Nanobody edits against the EH domain of Increased rDNA silencing protein 4

Target, the EH domain of this Pyricularia oryzae protein: ERRRYEALWASNRGLLLPPKDGGVGQQHQQQQPEDLVANVVVRDLWSRSRLPHDELAEVWDLVDLGRRGSLSKEEFVVGMWLIDMRLRGRKIPPRVSQSVWDSVKGL

Starting binder, a 122-residue nanobody: EVQLVESGGGLVQPGGSLRLSCAASGFTGFIYMMGWFRQAPGQEREFVALIKMYNGRADYEDSAKGRFTISRDNAKNTVYLQMNSLKPEDTGVYFCAATVLFGRGRDEYDYWGQGTQVTVSS

The site is mostly helical, with a nonpolar patch (target L56, A57 and W60), acidic residues (D54, E58 and D61), and N39, V40, R43 and H53. In the binder's CDR1 loop, F30 rests on target H53 and A57, while Y32 hydrogen-bonds to target D61. In CDR2, K52 and Y54 also engage that aspartate. In CDR3, V100 meets target R43, L101 meets target V40, and F102 covers the nonpolar patch.

All structures and binding effects here are computed predictions, with no experimental measurement behind them. Numbering runs sequentially along each chain and follows no antibody scheme. Every edit is to the binder, and each trial is compared with the baseline, the best design so far.

1. Weaker or stronger: the binder with F to Y at position 30 and G to F at position 103? Result: Neither, by prediction, so the baseline stays. Binder Y30 keeps target H53 but gives up A57, and F103 settles against target N39 and G69. The binder shifts, making fresh contacts while CDR3 loses backbone hydrogen bonds to target R43 and N39. Gains and losses appear to cancel.

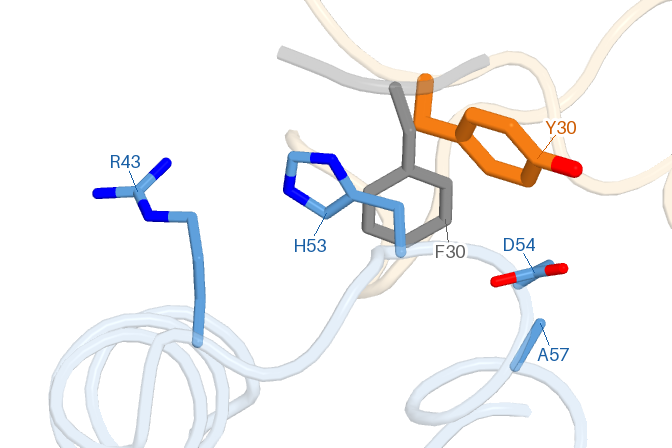
F to Y at position 30, with the old side chain gray, the new one orange, and target R43, H53, D54 and A57 blue. The close-ups each come from a single predicted structure, whose polar contacts are dashed; only those that persist from model to model count as bonds in the text.

2. Would G to N at position 29, Y to H at position 54 and R to H at position 104 make binding weaker or stronger? Result: Probably neither; the predictions are roughly equal and the baseline stays. Binder H54 preserves the hydrogen bond to target D61 and much of tyrosine's packing, suggesting that a smaller polar ring can serve here. Binder N29 and H104 only graze the target.

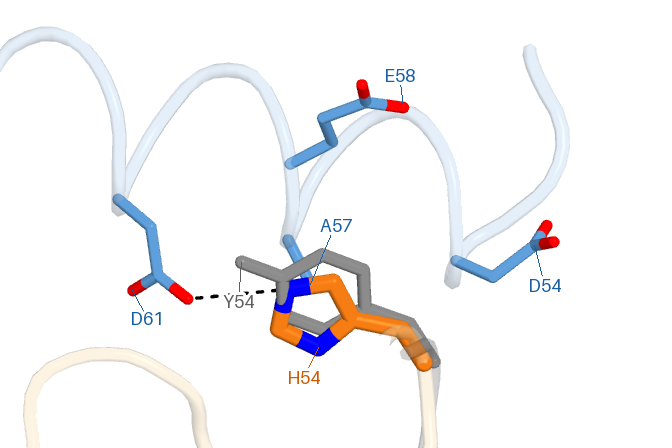
Y to H at position 54, beside target D54, A57, E58 and D61.

3. How do F to S at position 30 and F to P at position 102 change affinity? Result: They leave predicted affinity about unchanged and are not kept. Binder S30 adds a backbone hydrogen bond to target H53. Proline retains target N39 and W60 but loses phenylalanine's packing against R43, L56 and A57. New backbone bonds, including one between binder G103 and target G69, may compensate.

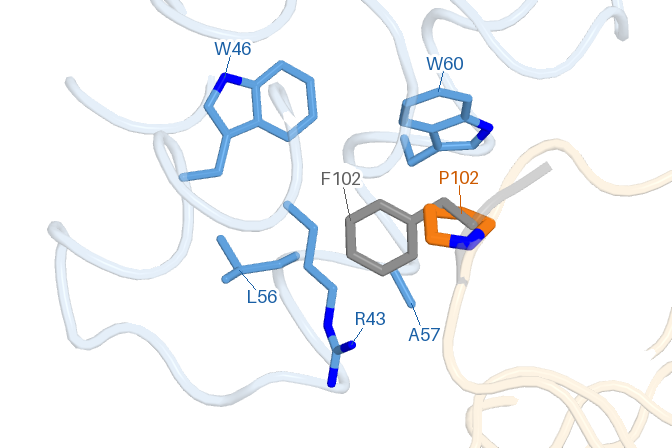
F to P at position 102, with target R43, W46, L56, A57 and W60.

4. Is Y to M at position 54, with R to S at position 104, favourable for binding? Result: Yes, it is predicted to be favourable, and the pair enters the baseline. Binder M54 touches target D54 and E58 but lacks the hydrogen bond to D61. Binder S104 hydrogen-bonds to target R43, whereas the arginine had no stable partner, and binder D59 gains a salt bridge to target R67. Removing a positive charge near target R43 may help, though neither edit is tested alone.

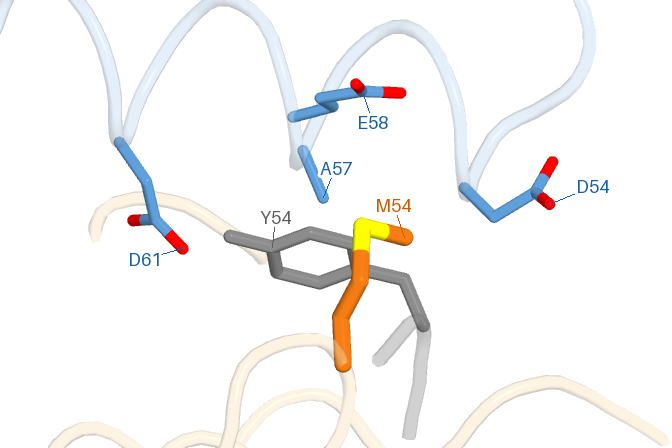
Y to M at position 54, with target D54, A57, E58 and D61.

5. Is the variant with F to G at position 30 a poorer binder than the baseline? Result: No, it is modelled as equivalent, and the baseline stays. The ring's contacts with target D54 and A57 vanish, while binder R57 and A58 gain hydrogen bonds elsewhere. The phenylalanine seems dispensable.

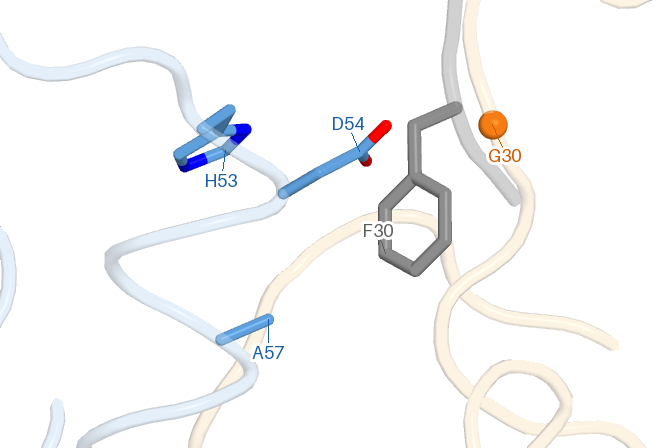
F to G at position 30, near target H53, D54 and A57.

6. Is binding lost with Y to H at position 32, R to Y at position 57 and L to Y at position 101? Result: Yes, predicted binding declines sharply, and the edits are dropped. In the baseline, binder Y32 engages target A57 and D61, binder R57 lies against target R67, and binder L101 meets target R43. The variant cannot be placed reliably, so its contacts cannot identify the cause.

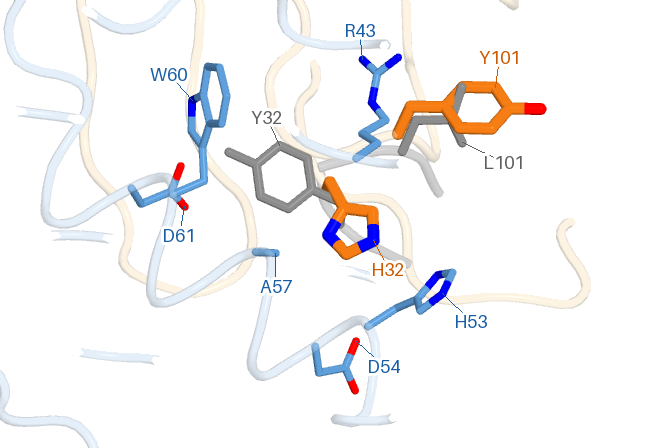
Y to H at position 32 and L to Y at position 101, with target R43, H53, D54, A57, W60 and D61.

7. Weaker or stronger: the binder with M to Y at position 54, L to P at position 101 and S to R at position 104? Result: Much weaker by prediction, with no dependable binding geometry, so the baseline stays. Binder L101 and S104 both contact target R43 in the baseline. Two edits restore starting residues, leaving proline as the only difference from the starting design, which does dock. Its rigid ring and missing backbone NH may distort CDR3 at this position.

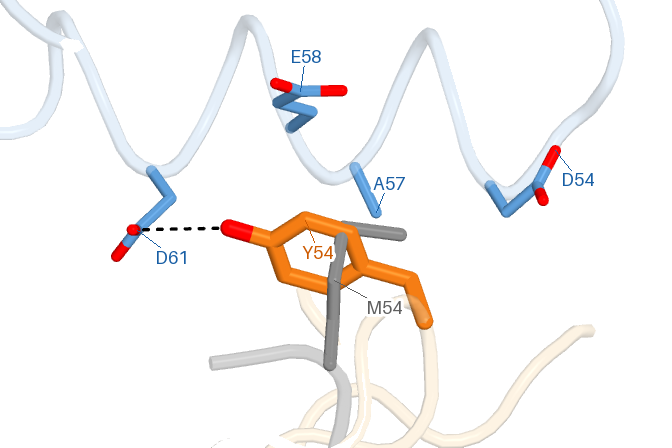
M to Y at position 54, with target D54, A57, E58 and D61.

8. Would L to Y at position 101, alone, make binding weaker or stronger? Result: Probably neither; computed binding is roughly equal and leucine stays. Tyrosine lies against target R43 as leucine does, although binder S104 loses its hydrogen bond there. This tolerance suggests that the decline in trial 6 involves its other edits.

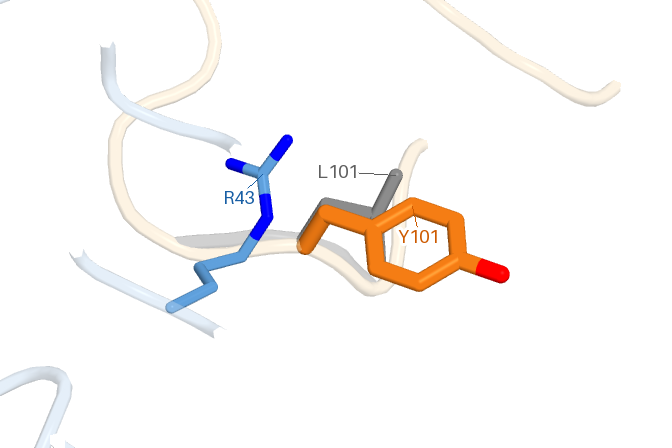
L to Y at position 101, beside target R43.

9. How do F to G at position 30, M to S at position 54 and V to T at position 100 change affinity? Result: They are expected to raise it, and all three enter the baseline. Binder G30 and S54 offer less packing than their predecessors. Threonine is close to valine in size but carries a hydroxyl, which hydrogen-bonds to target R43. Binder L101 regains target V40, and the F102 backbone switches its bond from target R43 to N39. A better-seated CDR3 is a plausible reason, but the credit belongs to the set.

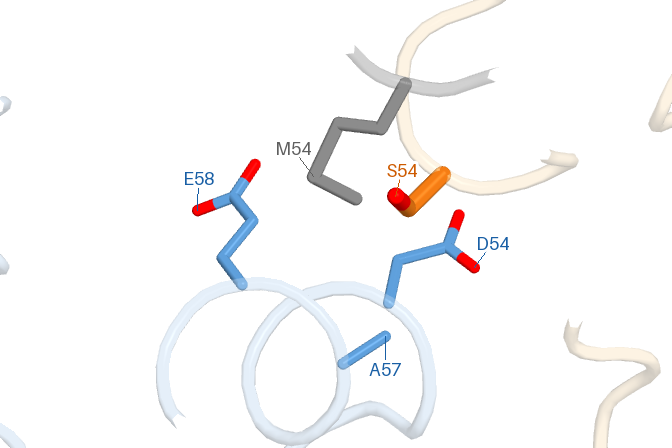
M to S at position 54, with target D54, A57 and E58.

10. Is T to Y at position 100 a favourable change for binding? Result: No, it is predicted to be highly unfavourable, and threonine stays. The edit removes the small side chain that bonds to target R43, and no trustworthy complex emerges. Tyrosine's hydroxyl sits much farther from the backbone, so it probably cannot substitute, and its ring may crowd the loop.

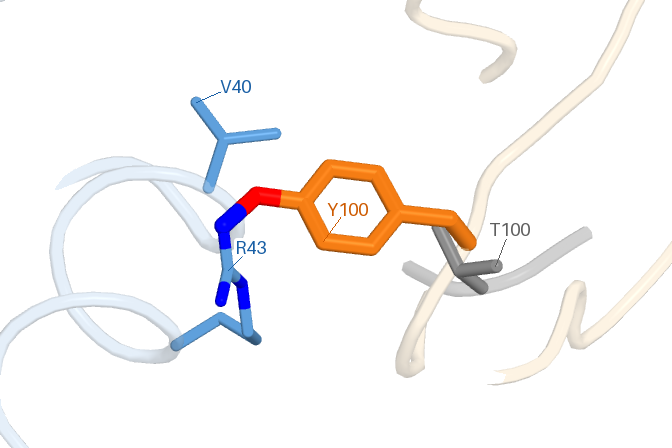
T to Y at position 100, with target V40 and R43.

11. Is the variant with G to F at position 30, M to G at position 53 and S to Y at position 54 a poorer binder? Result: No, it is predicted to be equivalent, and the baseline stays. Binder F30 covers target H53, D54 and A57, binder Y54 bonds to target D61, and binder G53 makes no lasting contact. However, binder T100 and L101 lose their holds on target R43 and V40, respectively, which may offset the added packing.

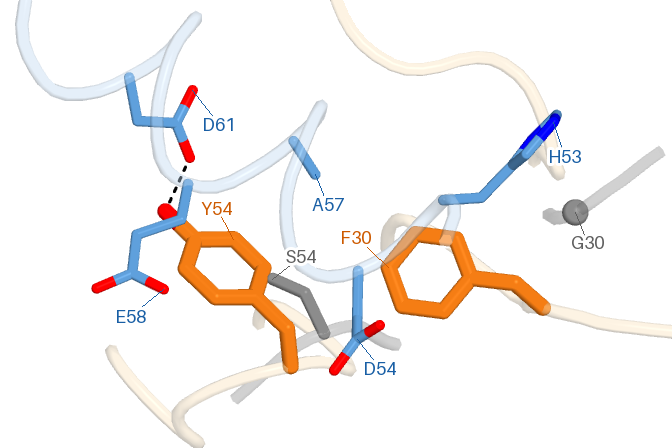
S to Y at position 54 and G to F at position 30, with target H53, D54, A57, E58 and D61.

12. Is binding lost with G to W at position 103? Result: Yes, modelled binding declines steeply, and glycine stays. Binder G103 just brushes target W60, D64 and G69, while the tryptophan variant has no reliable placement. The large indole may not fit, although phenylalanine is accommodated in trial 1, in a different design with a shifted pose.

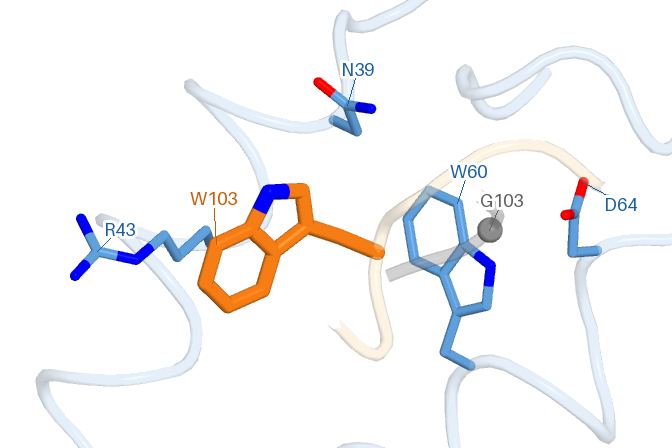
G to W at position 103, with target N39, R43, W60 and D64.

13. Weaker or stronger: the binder with K to R at position 52 and F to D at position 102? Result: Far weaker by prediction, so both edits are dropped. In the baseline, binder K52 forms a salt bridge with target D61 and binder F102 covers the nonpolar patch. The variant's pose is uncertain. Arginine keeps the positive charge, whereas aspartate would be costly to bury against target L56, A57 and W60. That makes aspartate the likelier cause, though the edits are not separated.

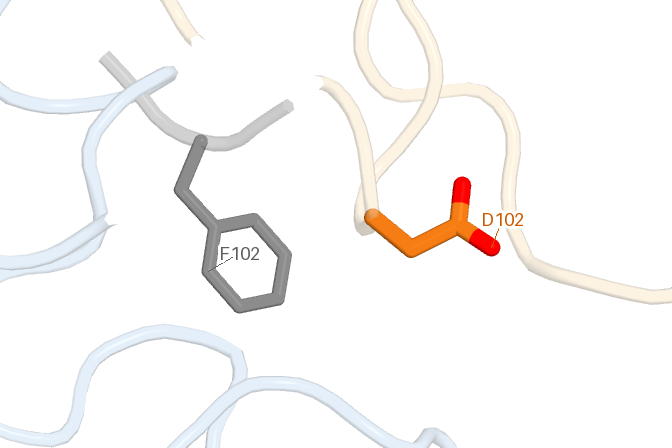
F to D at position 102, with the old binder laid onto the new pose and no target residues drawn.

14. Would Y to R at position 32 and G to Y at position 103 make binding weaker or stronger? Result: Much weaker, the prediction says, and the baseline stays. No convincing arrangement is found. Binder Y32 supplies packing on target A57 and a hydrogen bond to D61, and losing these may hurt, as may bulk in place of glycine. Offering a positive charge to an acidic surface is not enough here.

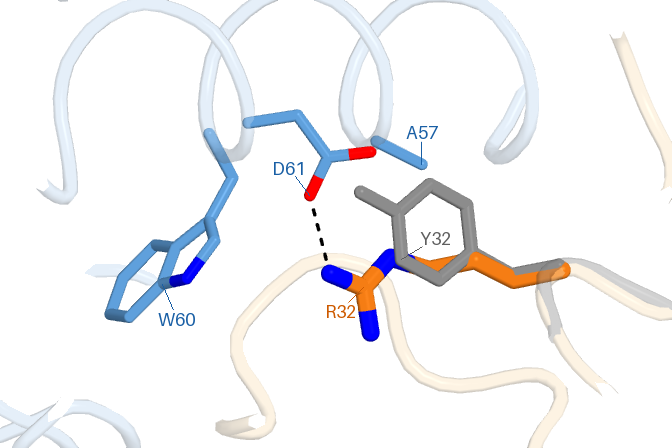
Y to R at position 32, with target A57, W60 and D61 and the old binder laid onto the new pose.

15. How does S to Y at position 54, alone, change affinity? Result: It raises predicted affinity and enters the baseline. Serine reaches only target D54, while tyrosine spans D54, A57, E58 and D61 and hydrogen-bonds to D61. Binder T100 also gains a backbone bond to target H53. The ring probably suits this helix by covering its surface while offering a hydroxyl to a carboxylate. Unlike in trial 11, the bond from binder T100 to target R43 survives.

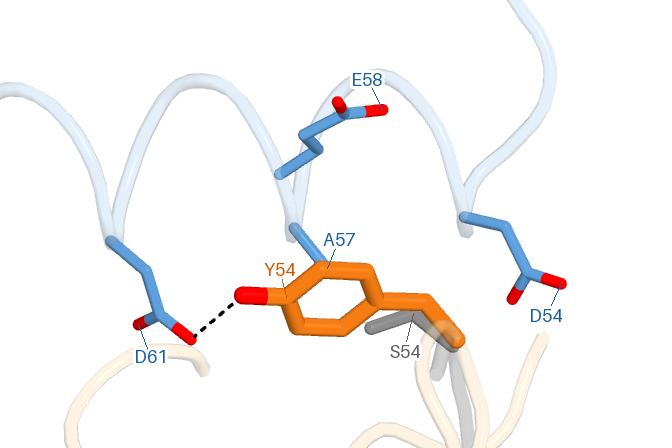
S to Y at position 54, with target D54, A57, E58 and D61.

16. Is I to S at position 31, with Y to K at position 54, favourable for binding? Result: No, it is computed to be unfavourable, and neither edit is kept. Binder S31 loses isoleucine's faint contacts, and K54 trades tyrosine's broad coverage for a salt bridge to target D54. The binder moves, and CDR3 loses contacts with target N39, V40 and R43. Even another salt bridge, from binder R57 to target D61, apparently fails to compensate.

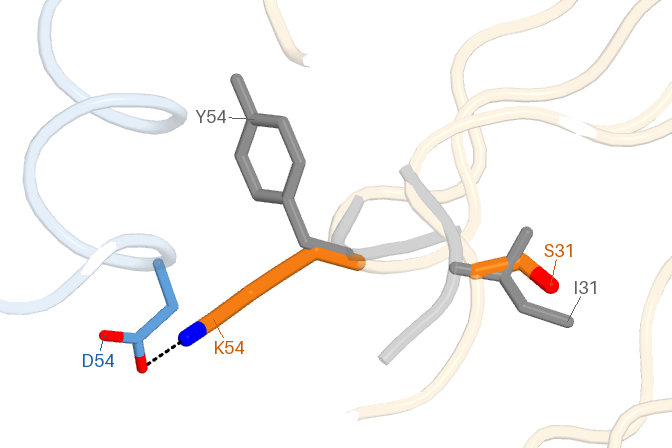
Y to K at position 54 and I to S at position 31, with target D54 and the old binder laid onto the new pose.

17. Is the variant with T to F at position 100 a poorer binder than the baseline? Result: Yes, it is predicted to be poorer, and threonine stays. Binder F100 leans on target R43 and bonds to it through the backbone. However, threonine's side-chain bond to target R43 and backbone bond to H53 disappear, and binder L101 loses its packing on that arginine. Together with trial 10, this suggests that a small polar residue fits better than a ring.

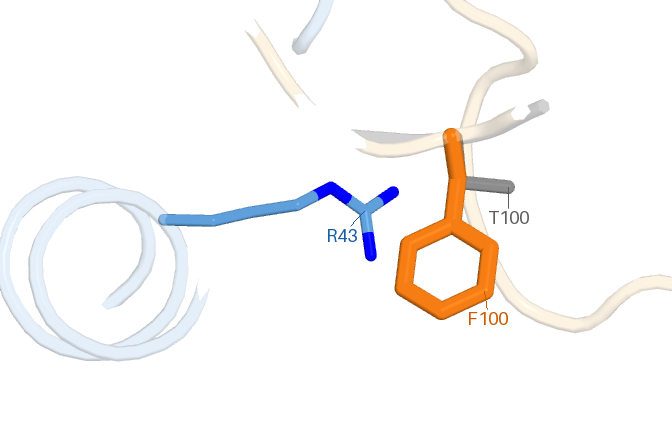
T to F at position 100, beside target R43.

The best design overall is the baseline from trial 15: EVQLVESGGGLVQPGGSLRLSCAASGFTGGIYMMGWFRQAPGQEREFVALIKMYNGRADYEDSAKGRFTISRDNAKNTVYLQMNSLKPEDTGVYFCAATTLFGSGRDEYDYWGQGTQVTVSS

It differs from the start by F to G at position 30, V to T at position 100 and R to S at position 104, with position 54 back at tyrosine. It is predicted to bind far better than the starting design, and confidence in its modelled interface is moderate.

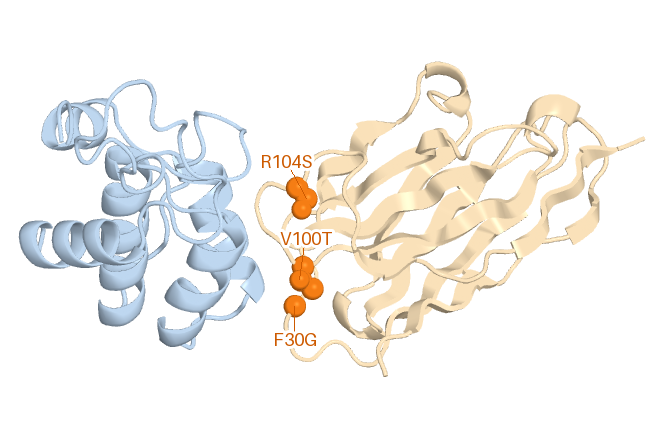
The final complex, with the target pale blue, the binder pale orange and side chains that differ from the start as orange spheres.

The predictions favour a binder that holds two parts of this site together. On the acidic part, binder Y32 and Y54 lay their rings against target A57 and hydrogen-bond to D61, while binder K52 supplies the opposite charge. Position 54 accepts several side chains, but tyrosine beats serine in a direct comparison. In CDR3, binder F102 covers target L56, A57 and W60, L101 packs against target V40 and R43, and T100 offers a small hydroxyl-bearing side chain to target R43. Binder position 30 needs no ring, and serine at 104 is supported only as part of a pair.

The predictions disfavour aromatic residues at binder position 100, tryptophan at 103 and proline at 101. Combined edits also cast doubt on aspartate at 102, lysine at 54 and replacing Y32. Added packing or salt bridges seem to bring little when they come at the cost of the hold that CDR3 has on target N39, V40 and R43.